Fitting an antibody to Diphthamide biosynthesis protein 3

The surface this antibody covered on Diphthamide biosynthesis protein 3 was a patch of short strands and loops, with exposed leucine and aromatic side chains, acidic residues around the rim and a neighbouring cluster of cysteines. The heavy chain lay across the strands, and the light chain met the cysteine loops.

The target sequence was: MENIIDYDVYFDEEFISFYEEVRLSKFHFDKEKQIYKYLCPCGDFFQISLEELEEGENVAKCPSCSLIVLVITE

The starting antibody variable domains were: VH: EVQLVESGGGLVKPGGSLRLSCAASGFTVRDYFMHWVRQAPGKGLEWVSSITRVRGFKYYADSVKGRFTISRDNSGNSLFLQMNSLRVEDTAVYYCARLDYTFDDDDEPRFTWNWGQGTLVTVSS VL: QSVLTQTPSASGTPGQRVTISCSGSRSIIDNHHVYWFQQFPGAAPQLLIYRADQRASGVPARFSGSKSDTSASLAISGLRSEDEAHYYCAAQDKSTFRLVFGGGTKVTVL

Predicted starting complex, target first:
């Protein structure tokens, strides 16, 4: 007797696990570099540029580790 | 005005359990990286555990993983360390600590660590 | 896994320069956020240096930090009697976020 196979197994290679979801108002804006910064647990900063935000990007990345945060604009 | 006050230390036998508390004032615990760091008598500092702000991801030293649990309480503004299966080598003063940062006028980060006074845990038969 | 090795002691007379070393592997120093802490007897540690060479707020300029491929250093210029304390380097792993402390250096002012 064959076992029933669960065909509802869901594979989502595009699932993104954000470390945190952060309002843009919580970021520090570096006026000279035009970059928003937010502290990373690794001791560096999640960064997203003003240009990236204006182009519709909403993910800030840490240059020193693999963590990412979702930027919530309001 | 930032203040951290540890409590819950004491004498316990090997294999026993103890719960440490760190009462915070002047800030909201949930919003900061929080750490437990211990120091055995006459020895150096040893990192024990951390909890990240907001989402509260938890990290442990290999020497305590599976035996210790870091947690926090939103209503009581406190950090905790549940210590199970205690061993003689867990004997130490336990500090809680907060990591914070600000930006100066030049947009450069300035890091701050705030430490409690510590609470002594003695594991002895 | 990571091990930081510190000089166990250092001494000087008032006004001298004292240097404390903290040695690790290249992967430790390159892949970690480096701190220096000062601890007086009976007290909790205090932050002196972060990011290997940045002084914490309120720390006098006679304290300075630096790093190389496999080590970090803390220097105390113009040594004062109040600098007698234990000094710890610490490294926070950028990938695992674990923190490791060196064994500490006792600075004695003669």
């Amino acid at each position: 007797m064959e076992n029933i196979i669960d065909y509802d197994v869901y594979f989502d290679e595009e699932f993104i696990s954000f470390y945190e979801e952060v309002r843009l108002s919580k970021f520090h804006f570096d006026k000279e570099k035009q970059i928003y910064k937010y502290l990373c647990p690794c001791g560096d900063f999640f960064q997203i540029s003003l240009e990236e935000l204006e182009e519709g990007e909403n993910v800030a990345k840490c240059p020193s580790c693999s963590l990412i945060v979702l930027v919530i604009t309001e | 005005e930032v203040q951290l006050v540890e409590s819950g230390g004491g004498l316990v036998k090997p294999g026993g359990s103890l719960r440490l508390s760190c009462a915070a004032s002047g800030f909201t615990v949930r919003d900061y990286f929080m750490h437990w760091v211990r120091q055995a008598p006459g020895k150096g500092l040893e990192w024990v555990s951390s909890i990240t702000r907001v989402r509260g991801f938890k990290y442990y030293a290999d020497s305590v993983k599976g035996r210790f649990t870091i947690s926090r309480d939103n209503s009581g503004n406190s950090l905790f360390l549940q210590m199970n299966s205690l061993r003689v080598e867990d004997t130490a003063v336990y500090y809680c600590a907060r990591l914070d940062y600000t930006f100066d006028d030049d947009d450069e980060p300035r890091f701050t660590w705030n430490w409690g006074q510590g609470t002594l845990v003695t594991v002895s038969s | 896994q990571s091990v930081l090795t510190q000089t166990p002691s250092a001494s000087g007379t008032p006004g001298q320069r004292v240097t404390i070393s903290c040695s690790g592997s290249r992967s430790i120093i390159d892949n970690h956020h480096v701190y220096w802490f000062q601890q007086f007897p009976g007290a909790a540690p205090q932050l002196l240096i972060y990011r290997a060479d940045q002084r914490a707020s309120g720390v006098p300029a006679r304290f300075s930090g630096s790093k190389s491929d496999t080590s970090a250093s803390l220097a105390i210029s113009g040594l004062r009697s109040e600098d007698e304390a234990h000094y710890y380097c610490a490294a926070q792993d950028k990938s695992t976020f674990r923190l490791v402390f060196g064994g500490g250096t006792k600075v004695t002012v003669l």

Numbering runs sequentially along each chain, not by an antibody scheme. Every structure and change in binding here was computed, with nothing measured at the bench. Each design was made from the incumbent, the best design up to that point, and compared with it.

The first design combined heavy-chain p.Arg53Gln and p.Val54Tyr with light-chain p.Gln92Thr. The arginine had formed a salt bridge with target Glu20 and touched Tyr38 and Leu39, the valine had rested against Glu20, and the glutamine had hydrogen-bonded to the target's Pro41 backbone. Predicted binding improved, making this the incumbent. Heavy-chain Gln53 kept a hydrogen bond to target Tyr38, heavy-chain Tyr54 lay against target Lys26 and Tyr38, and light-chain Thr92 met target Cys42. The broad tyrosine ring may have outweighed the lost salt bridge, though no mutation was tested alone.

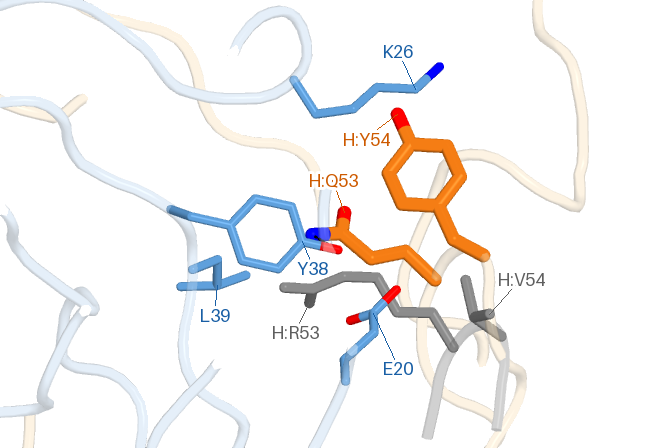
Heavy-chain p.Arg53Gln and p.Val54Tyr near target Glu20, Lys26, Tyr38 and Leu39, with old side chains gray, new ones orange and target residues blue. Here and below, any dashes link polar atoms that lie close in one sampled model; a bond that most other predictions lack is treated as absent in the text.

Next came heavy-chain p.Phe103Gln, in CDR-H3, and light-chain p.His32Met. The phenylalanine had touched target His28, Lys37 and Phe45, and the histidine had bonded to the target's Cys42 backbone. The pair was predicted to be harmless but no gain, and was dropped. The glutamine hydrogen-bonded to target Asp30, perhaps offsetting the lost ring, while the methionine found no lasting partner.

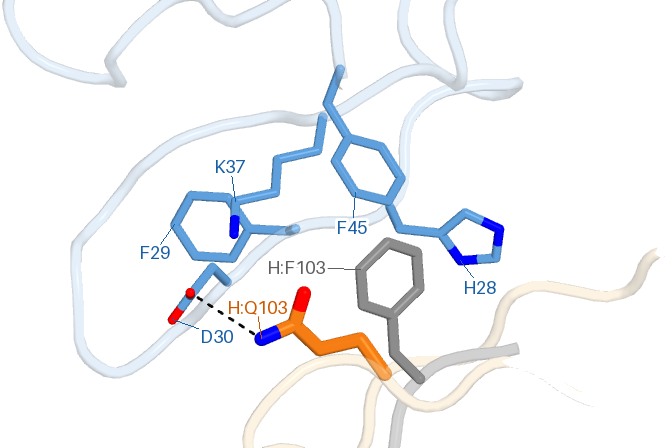
Heavy-chain p.Phe103Gln with target His28, Asp30, Lys37 and Phe45.

Heavy-chain p.Tyr54Gly removed the ring lying on target Lys26 and Tyr38, while light-chain p.Lys94Ser shortened a residue that skimmed target Cys42, Ser64 and Cys65. This design ranked lower. Glycine only grazed target Glu20, and serine stayed marginal, so the missing ring seemed the likelier cause.

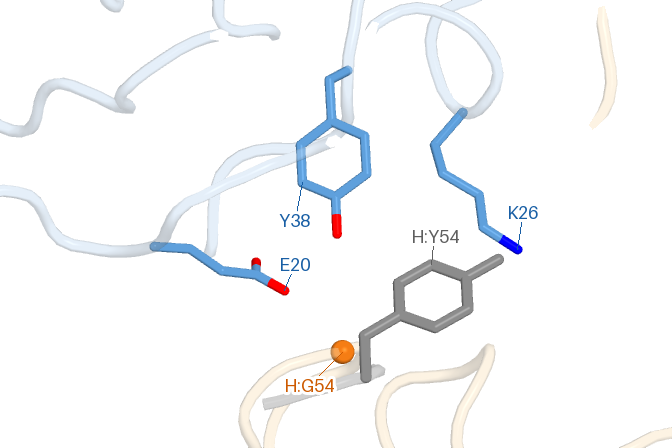
Heavy-chain p.Tyr54Gly with target Glu20, Lys26 and Tyr38.

Three heavy-chain phenylalanines changed together in p.Phe57Trp, p.Phe103Met and p.Phe111Tyr. The first had touched target Tyr19, the second His28, Lys37 and Phe45, and the third Leu39 and Phe45. Predicted binding was reduced. Tryptophan and methionine kept those partners, but the tyrosine lost target Leu39. Its hydroxyl may have suited that greasy spot poorly, although hydrogen bonds elsewhere also changed.

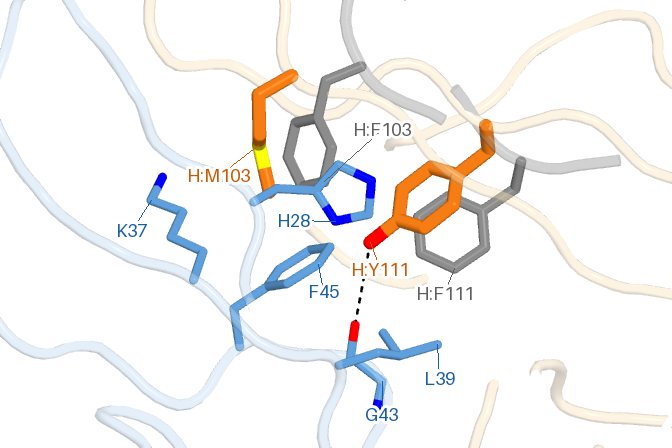
Heavy-chain p.Phe103Met and p.Phe111Tyr with target His28, Lys37, Leu39 and Phe45.

Heavy-chain p.Phe33Ser and p.Phe57Tyr were then combined with light-chain p.Thr92Ser. The old residues had contacted, respectively, target Leu39 and Pro41, target Tyr19, and target Cys42. The design ranked far lower, and the antibody shifted on the target. Heavy-chain Ser33 lost steady contact, the new tyrosine touched target Tyr19 and Glu20, and light-chain Ser92 added a bond to the target's Pro41 backbone. Stripping the hydrophobic cover from target Leu39 plausibly unsettled the pose.

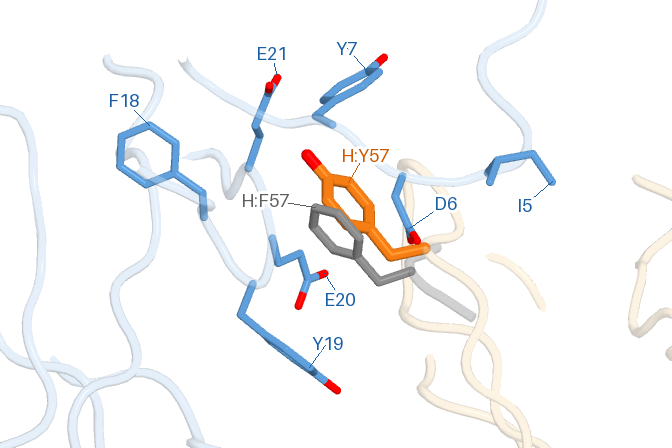
Heavy-chain p.Phe57Tyr near target Tyr19, Glu20 and Glu21, with the old binder laid onto the new pose.

Heavy-chain p.Phe57Asn and p.Phe103Leu replaced the ring on target Tyr19 and the ring on target His28, Lys37 and Phe45. Predicted binding was unchanged, so the incumbent stayed. Asparagine hydrogen-bonded to target Tyr19, and leucine settled against target His28, Phe29 and Asp30. Apparently neither position needed to be aromatic.

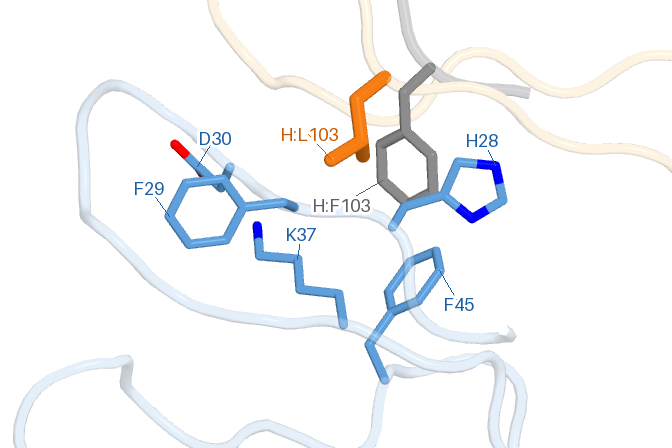
Heavy-chain p.Phe103Leu with target His28, Phe29, Asp30, Lys37 and Phe45.

Another design paired heavy-chain p.Phe57Thr, again beside target Tyr19, with light-chain p.His33Leu, where histidine had bonded to the backbone of target Gly43. It ranked higher and became the incumbent. Threonine hardly reached target Tyr19, which heavy-chain Arg55 now leaned against, while leucine spread over target Cys42, Gly43 and Asp44. Glycine leaves its backbone exposed, and a nonpolar side chain may have covered that flat turn well, though the credit could belong to either mutation.

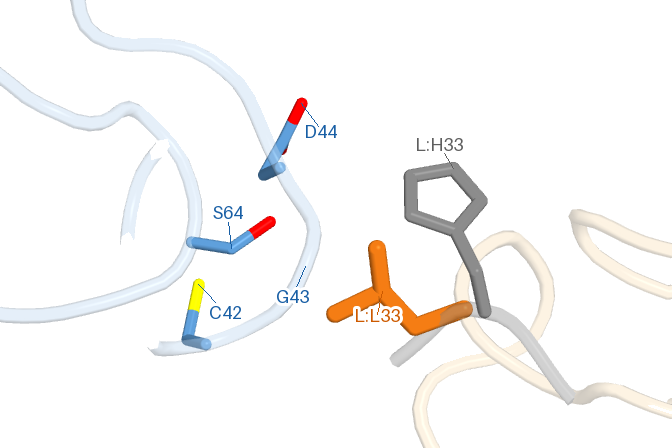
Light-chain p.His33Leu with target Cys42, Gly43, Asp44 and Ser64.

Heavy-chain p.Tyr54Val and light-chain p.Thr92Gln restored two starting residues, replacing the tyrosine on target Lys26 and Tyr38 and the threonine on target Cys42. The reversal was predicted to be harmful. Glutamine still met target Cys42, but valine merely brushed target Glu20 and Tyr38. As with glycine, a smaller residue seemed unable to stand in for the ring.

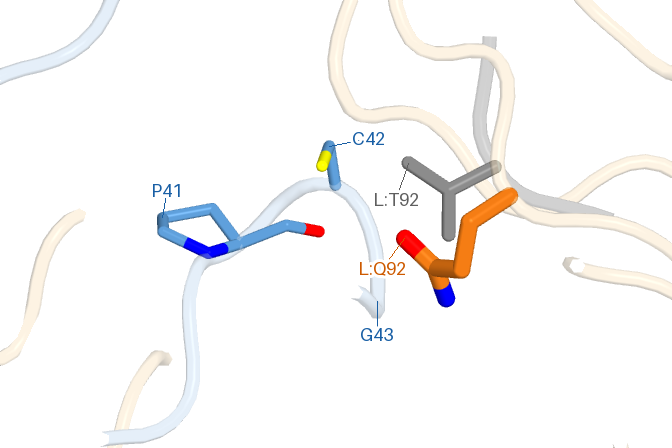
Light-chain p.Thr92Gln with target Pro41, Cys42 and Gly43.

Heavy-chain p.Thr57Met and light-chain p.Thr92Tyr enlarged two threonines, one at the fringe of target Tyr19 and one against target Cys42. Predicted binding fell. Methionine rested on target Tyr19, and tyrosine reached target Pro41 as well as Cys42. The added contact did not explain the loss, though crowding was a possibility.

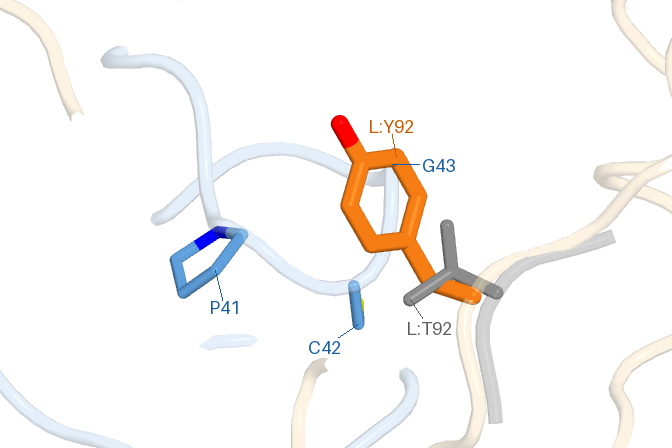
Light-chain p.Thr92Tyr with target Pro41, Cys42 and Gly43.

Heavy-chain p.Asp107Tyr came with light-chain p.Lys94Leu. The aspartate had hydrogen-bonded to target His28 and the Lys31 backbone, despite lying near the like charge of Asp30, and the lysine had skimmed the target's cysteine loops. This design ranked below the incumbent. Leucine touched target Cys42, but tyrosine made only glancing contact with target Asp30 and Glu32. The lost hydrogen bonds may have been worth more than relief from charge repulsion.

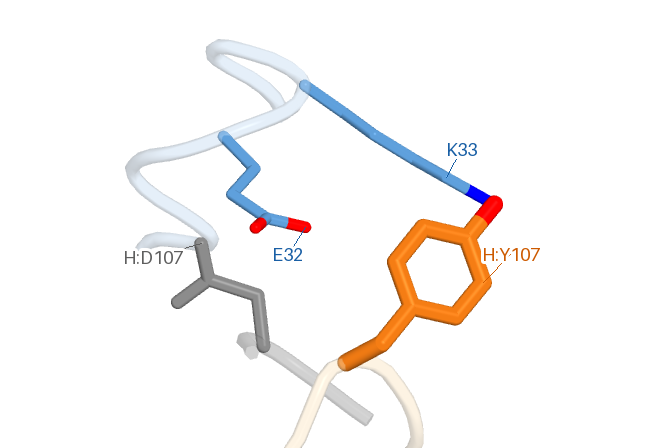
Heavy-chain p.Asp107Tyr near target Glu32 and Lys33, with the old binder laid onto the new pose.

Heavy-chain p.Arg55His and p.Phe103Asn followed. The arginine had bonded to the backbone of target Phe18 and Tyr19 and lain along Tyr19 and Glu20, while the phenylalanine held its usual place by target His28, Lys37 and Phe45. Together they were predicted to be harmful. Histidine stayed against target Tyr19 and Glu20 without the bonds, asparagine kept only target His28, and heavy-chain Asp107 lost its bond to that residue. These losses may have added up.

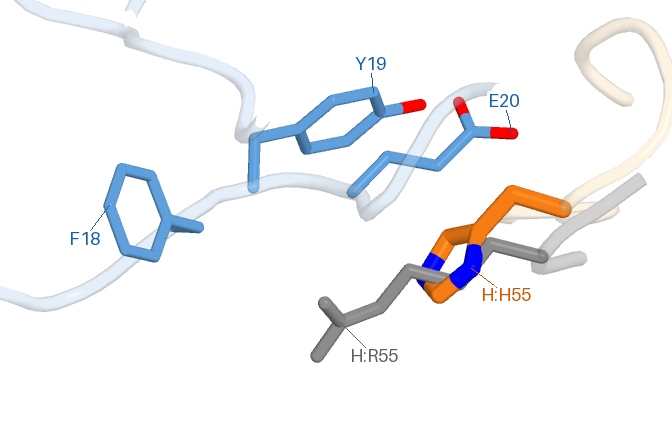
Heavy-chain p.Arg55His with target Phe18, Tyr19 and Glu20.

In the light chain, p.His32Asp and p.Leu33Ile altered a histidine now bonded to target Ser64 and the leucine covering target Cys42, Gly43 and Asp44. The ranking held level, and neither was kept. Aspartate had no stable contact, and isoleucine touched only target Gly43. Light-chain Asn31 took over the bond to target Ser64, which may have compensated.

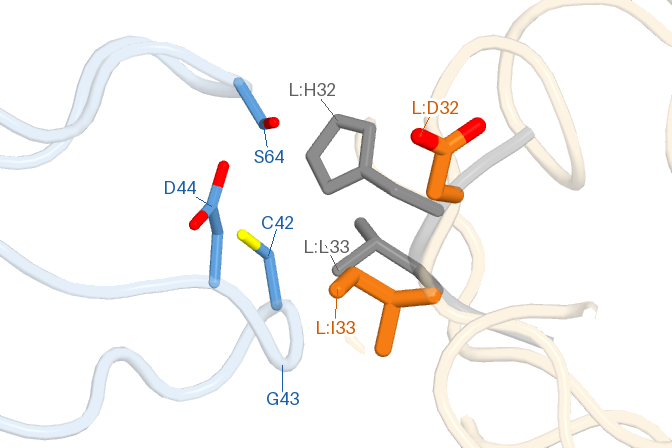
Light-chain p.His32Asp and p.Leu33Ile with target Cys42, Gly43, Asp44 and Ser64.

Heavy-chain p.Phe33Leu and p.Phe103Ser exchanged the ring over target Leu39 and Pro41 and the ring by target His28, Lys37 and Phe45. Predicted binding stayed about the same, and the incumbent remained. Serine scarcely reached target His28, but leucine still covered target Leu39. Given the earlier serine at heavy-chain position 33, this suggested that a hydrophobic side chain there mattered more than a ring.

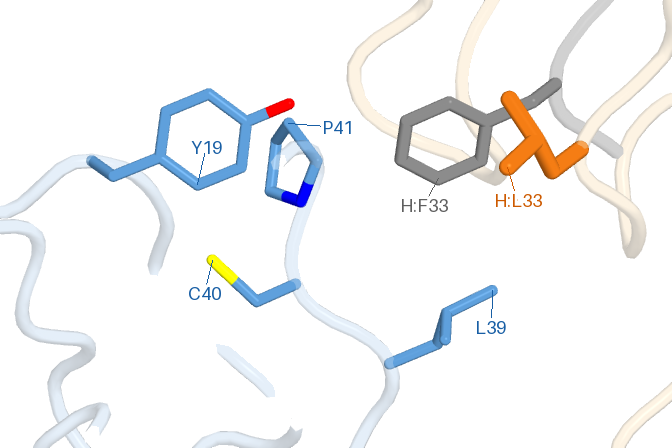
Heavy-chain p.Phe33Leu with target Tyr19, Leu39, Cys40 and Pro41.

Heavy-chain p.Arg55Ala removed the side chain running along target Phe18, Tyr19 and Glu20, and light-chain p.Phe97Leu replaced a ring nestled among target Pro41, Cys42, Cys65 and Leu67. The combination was predicted to be harmless, with no gain to carry forward. Alanine still touched target Glu20, and leucine met target Tyr19, Pro41 and Leu67. The arginine's bonds therefore looked dispensable.

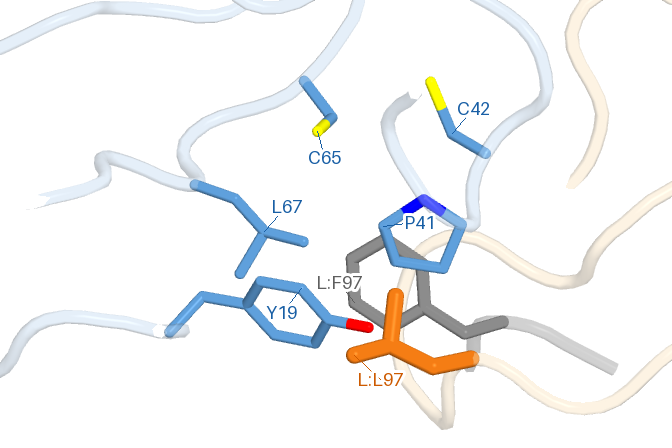
Light-chain p.Phe97Leu with target Tyr19, Pro41, Cys42, Cys65 and Leu67.

Heavy-chain p.Thr52Met and p.Thr57Asn changed two CDR-H2 residues by target Tyr19, the first hydrogen-bonded to it and the second almost out of reach. Predicted binding improved, and the design took over as incumbent. Methionine lightly brushed target Tyr19 and Pro41, asparagine rested against Tyr19, and heavy-chain Phe33 gained contact with target Cys40. The loop may have seated better, but these modest changes gave no clear explanation.

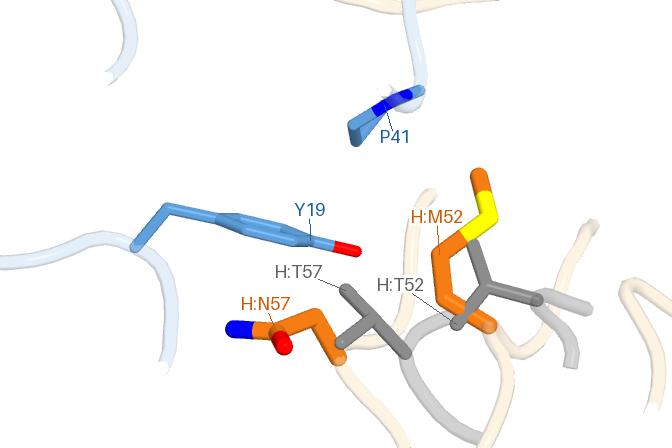
Heavy-chain p.Thr52Met and p.Thr57Asn with target Tyr19 and Pro41.

The next heavy-chain set was p.Tyr54Phe, p.Arg55Tyr and p.Phe111Ser. The old tyrosine had touched target Lys26 and Tyr38, the arginine had bonded through its own backbone to target Glu20, and the phenylalanine had covered target Leu39 and Phe45. The design ranked lower. The new phenylalanine kept both partners and the new tyrosine touched target Glu20 without the bond, but serine lost steady contact. Uncovering the hydrophobic centre was a likely cost.

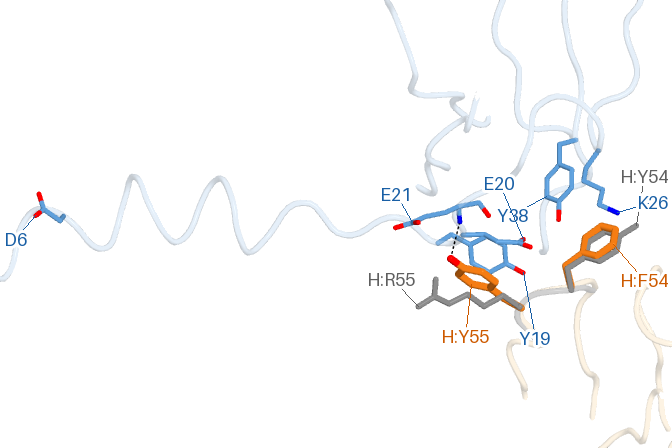
Heavy-chain p.Tyr54Phe and p.Arg55Tyr with target Tyr19, Glu20, Lys26 and Tyr38.

Heavy-chain p.Arg55Glu reversed a charge beside target Glu20, and light-chain p.Phe97Leu again replaced the ring among target Pro41, Cys42, Cys65 and Leu67. Predicted binding was reduced. Glutamate kept the backbone bond to target Glu20, and leucine touched only target Cys42 and Leu67. Since that leucine had been tolerated alongside alanine, albeit in an earlier incumbent, repulsion between the glutamates was a reasonable suspect.

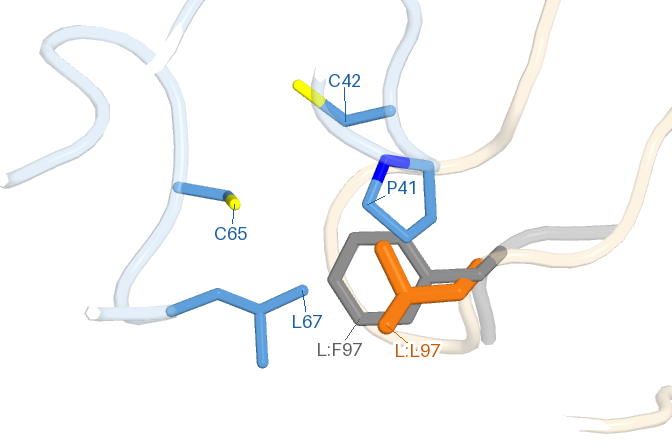
Light-chain p.Phe97Leu with target Pro41, Cys42, Cys65 and Leu67.

Heavy-chain p.Arg55Ala, by target Glu20, was also paired with light-chain p.Lys94Thr, where lysine now lay against target Ser64 and Cys65. The design ranked about level and was not adopted. Alanine preserved both the backbone bond and the contact with target Glu20, and threonine retained target Cys65. Neither long, positive side chain appeared essential.

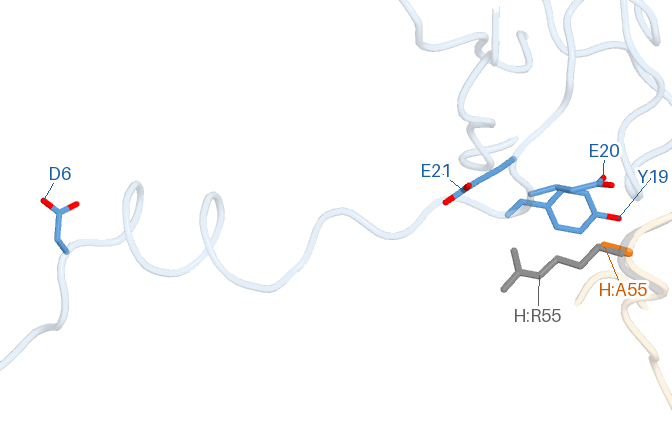
Heavy-chain p.Arg55Ala with target Asp6, Tyr19, Glu20 and Glu21.

The best design overall carried heavy-chain p.Thr52Met, p.Arg53Gln, p.Val54Tyr and p.Phe57Asn with light-chain p.His33Leu and p.Gln92Thr. It ranked far higher than the start, with a confidently predicted interface.

Its sequences were: VH: EVQLVESGGGLVKPGGSLRLSCAASGFTVRDYFMHWVRQAPGKGLEWVSSIMQYRGNKYYADSVKGRFTISRDNSGNSLFLQMNSLRVEDTAVYYCARLDYTFDDDDEPRFTWNWGQGTLVTVSS VL: QSVLTQTPSASGTPGQRVTISCSGSRSIIDNHLVYWFQQFPGAAPQLLIYRADQRASGVPARFSGSKSDTSASLAISGLRSEDEAHYYCAATDKSTFRLVFGGGTKVTVL

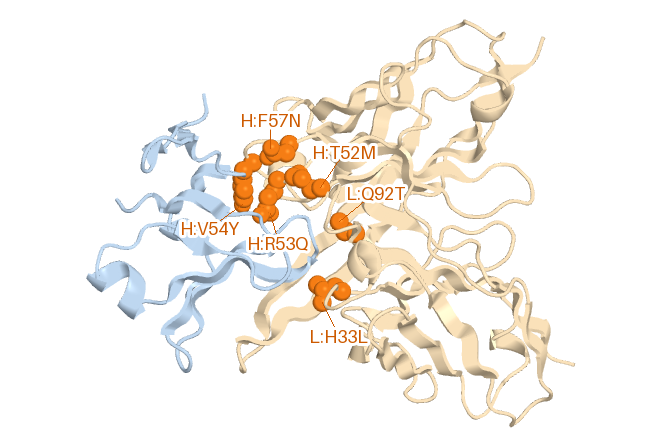
The final complex, with the target pale blue, the binder pale orange and side chains that differ from the start as orange spheres.

For this target, the predictions favored hydrophobic cover over Leu39, Pro41 and Phe45, supplied by heavy-chain Phe33, Tyr101 and Phe111, with leucine tolerated at position 33. They also favored an aromatic ring at heavy-chain 54 against target Lys26 and Tyr38, and a small polar residue at heavy-chain 57 beside target Tyr19. Over the target's cysteine loops, the preferred light chain had leucine or isoleucine at 33, threonine at 92 and a hydrophobic residue at 97. Heavy-chain 103 and light-chain 32 looked permissive.

The predictions argued against serine at heavy-chain 33, serine or tyrosine at 111, small residues at 54, an acid or a ring at 55, and tyrosine in place of Asp107. Bulky replacements at heavy-chain 57 and light-chain 92 also appeared only in lower-ranking designs. Because mutations always came in groups, each of these preferences remains an inference.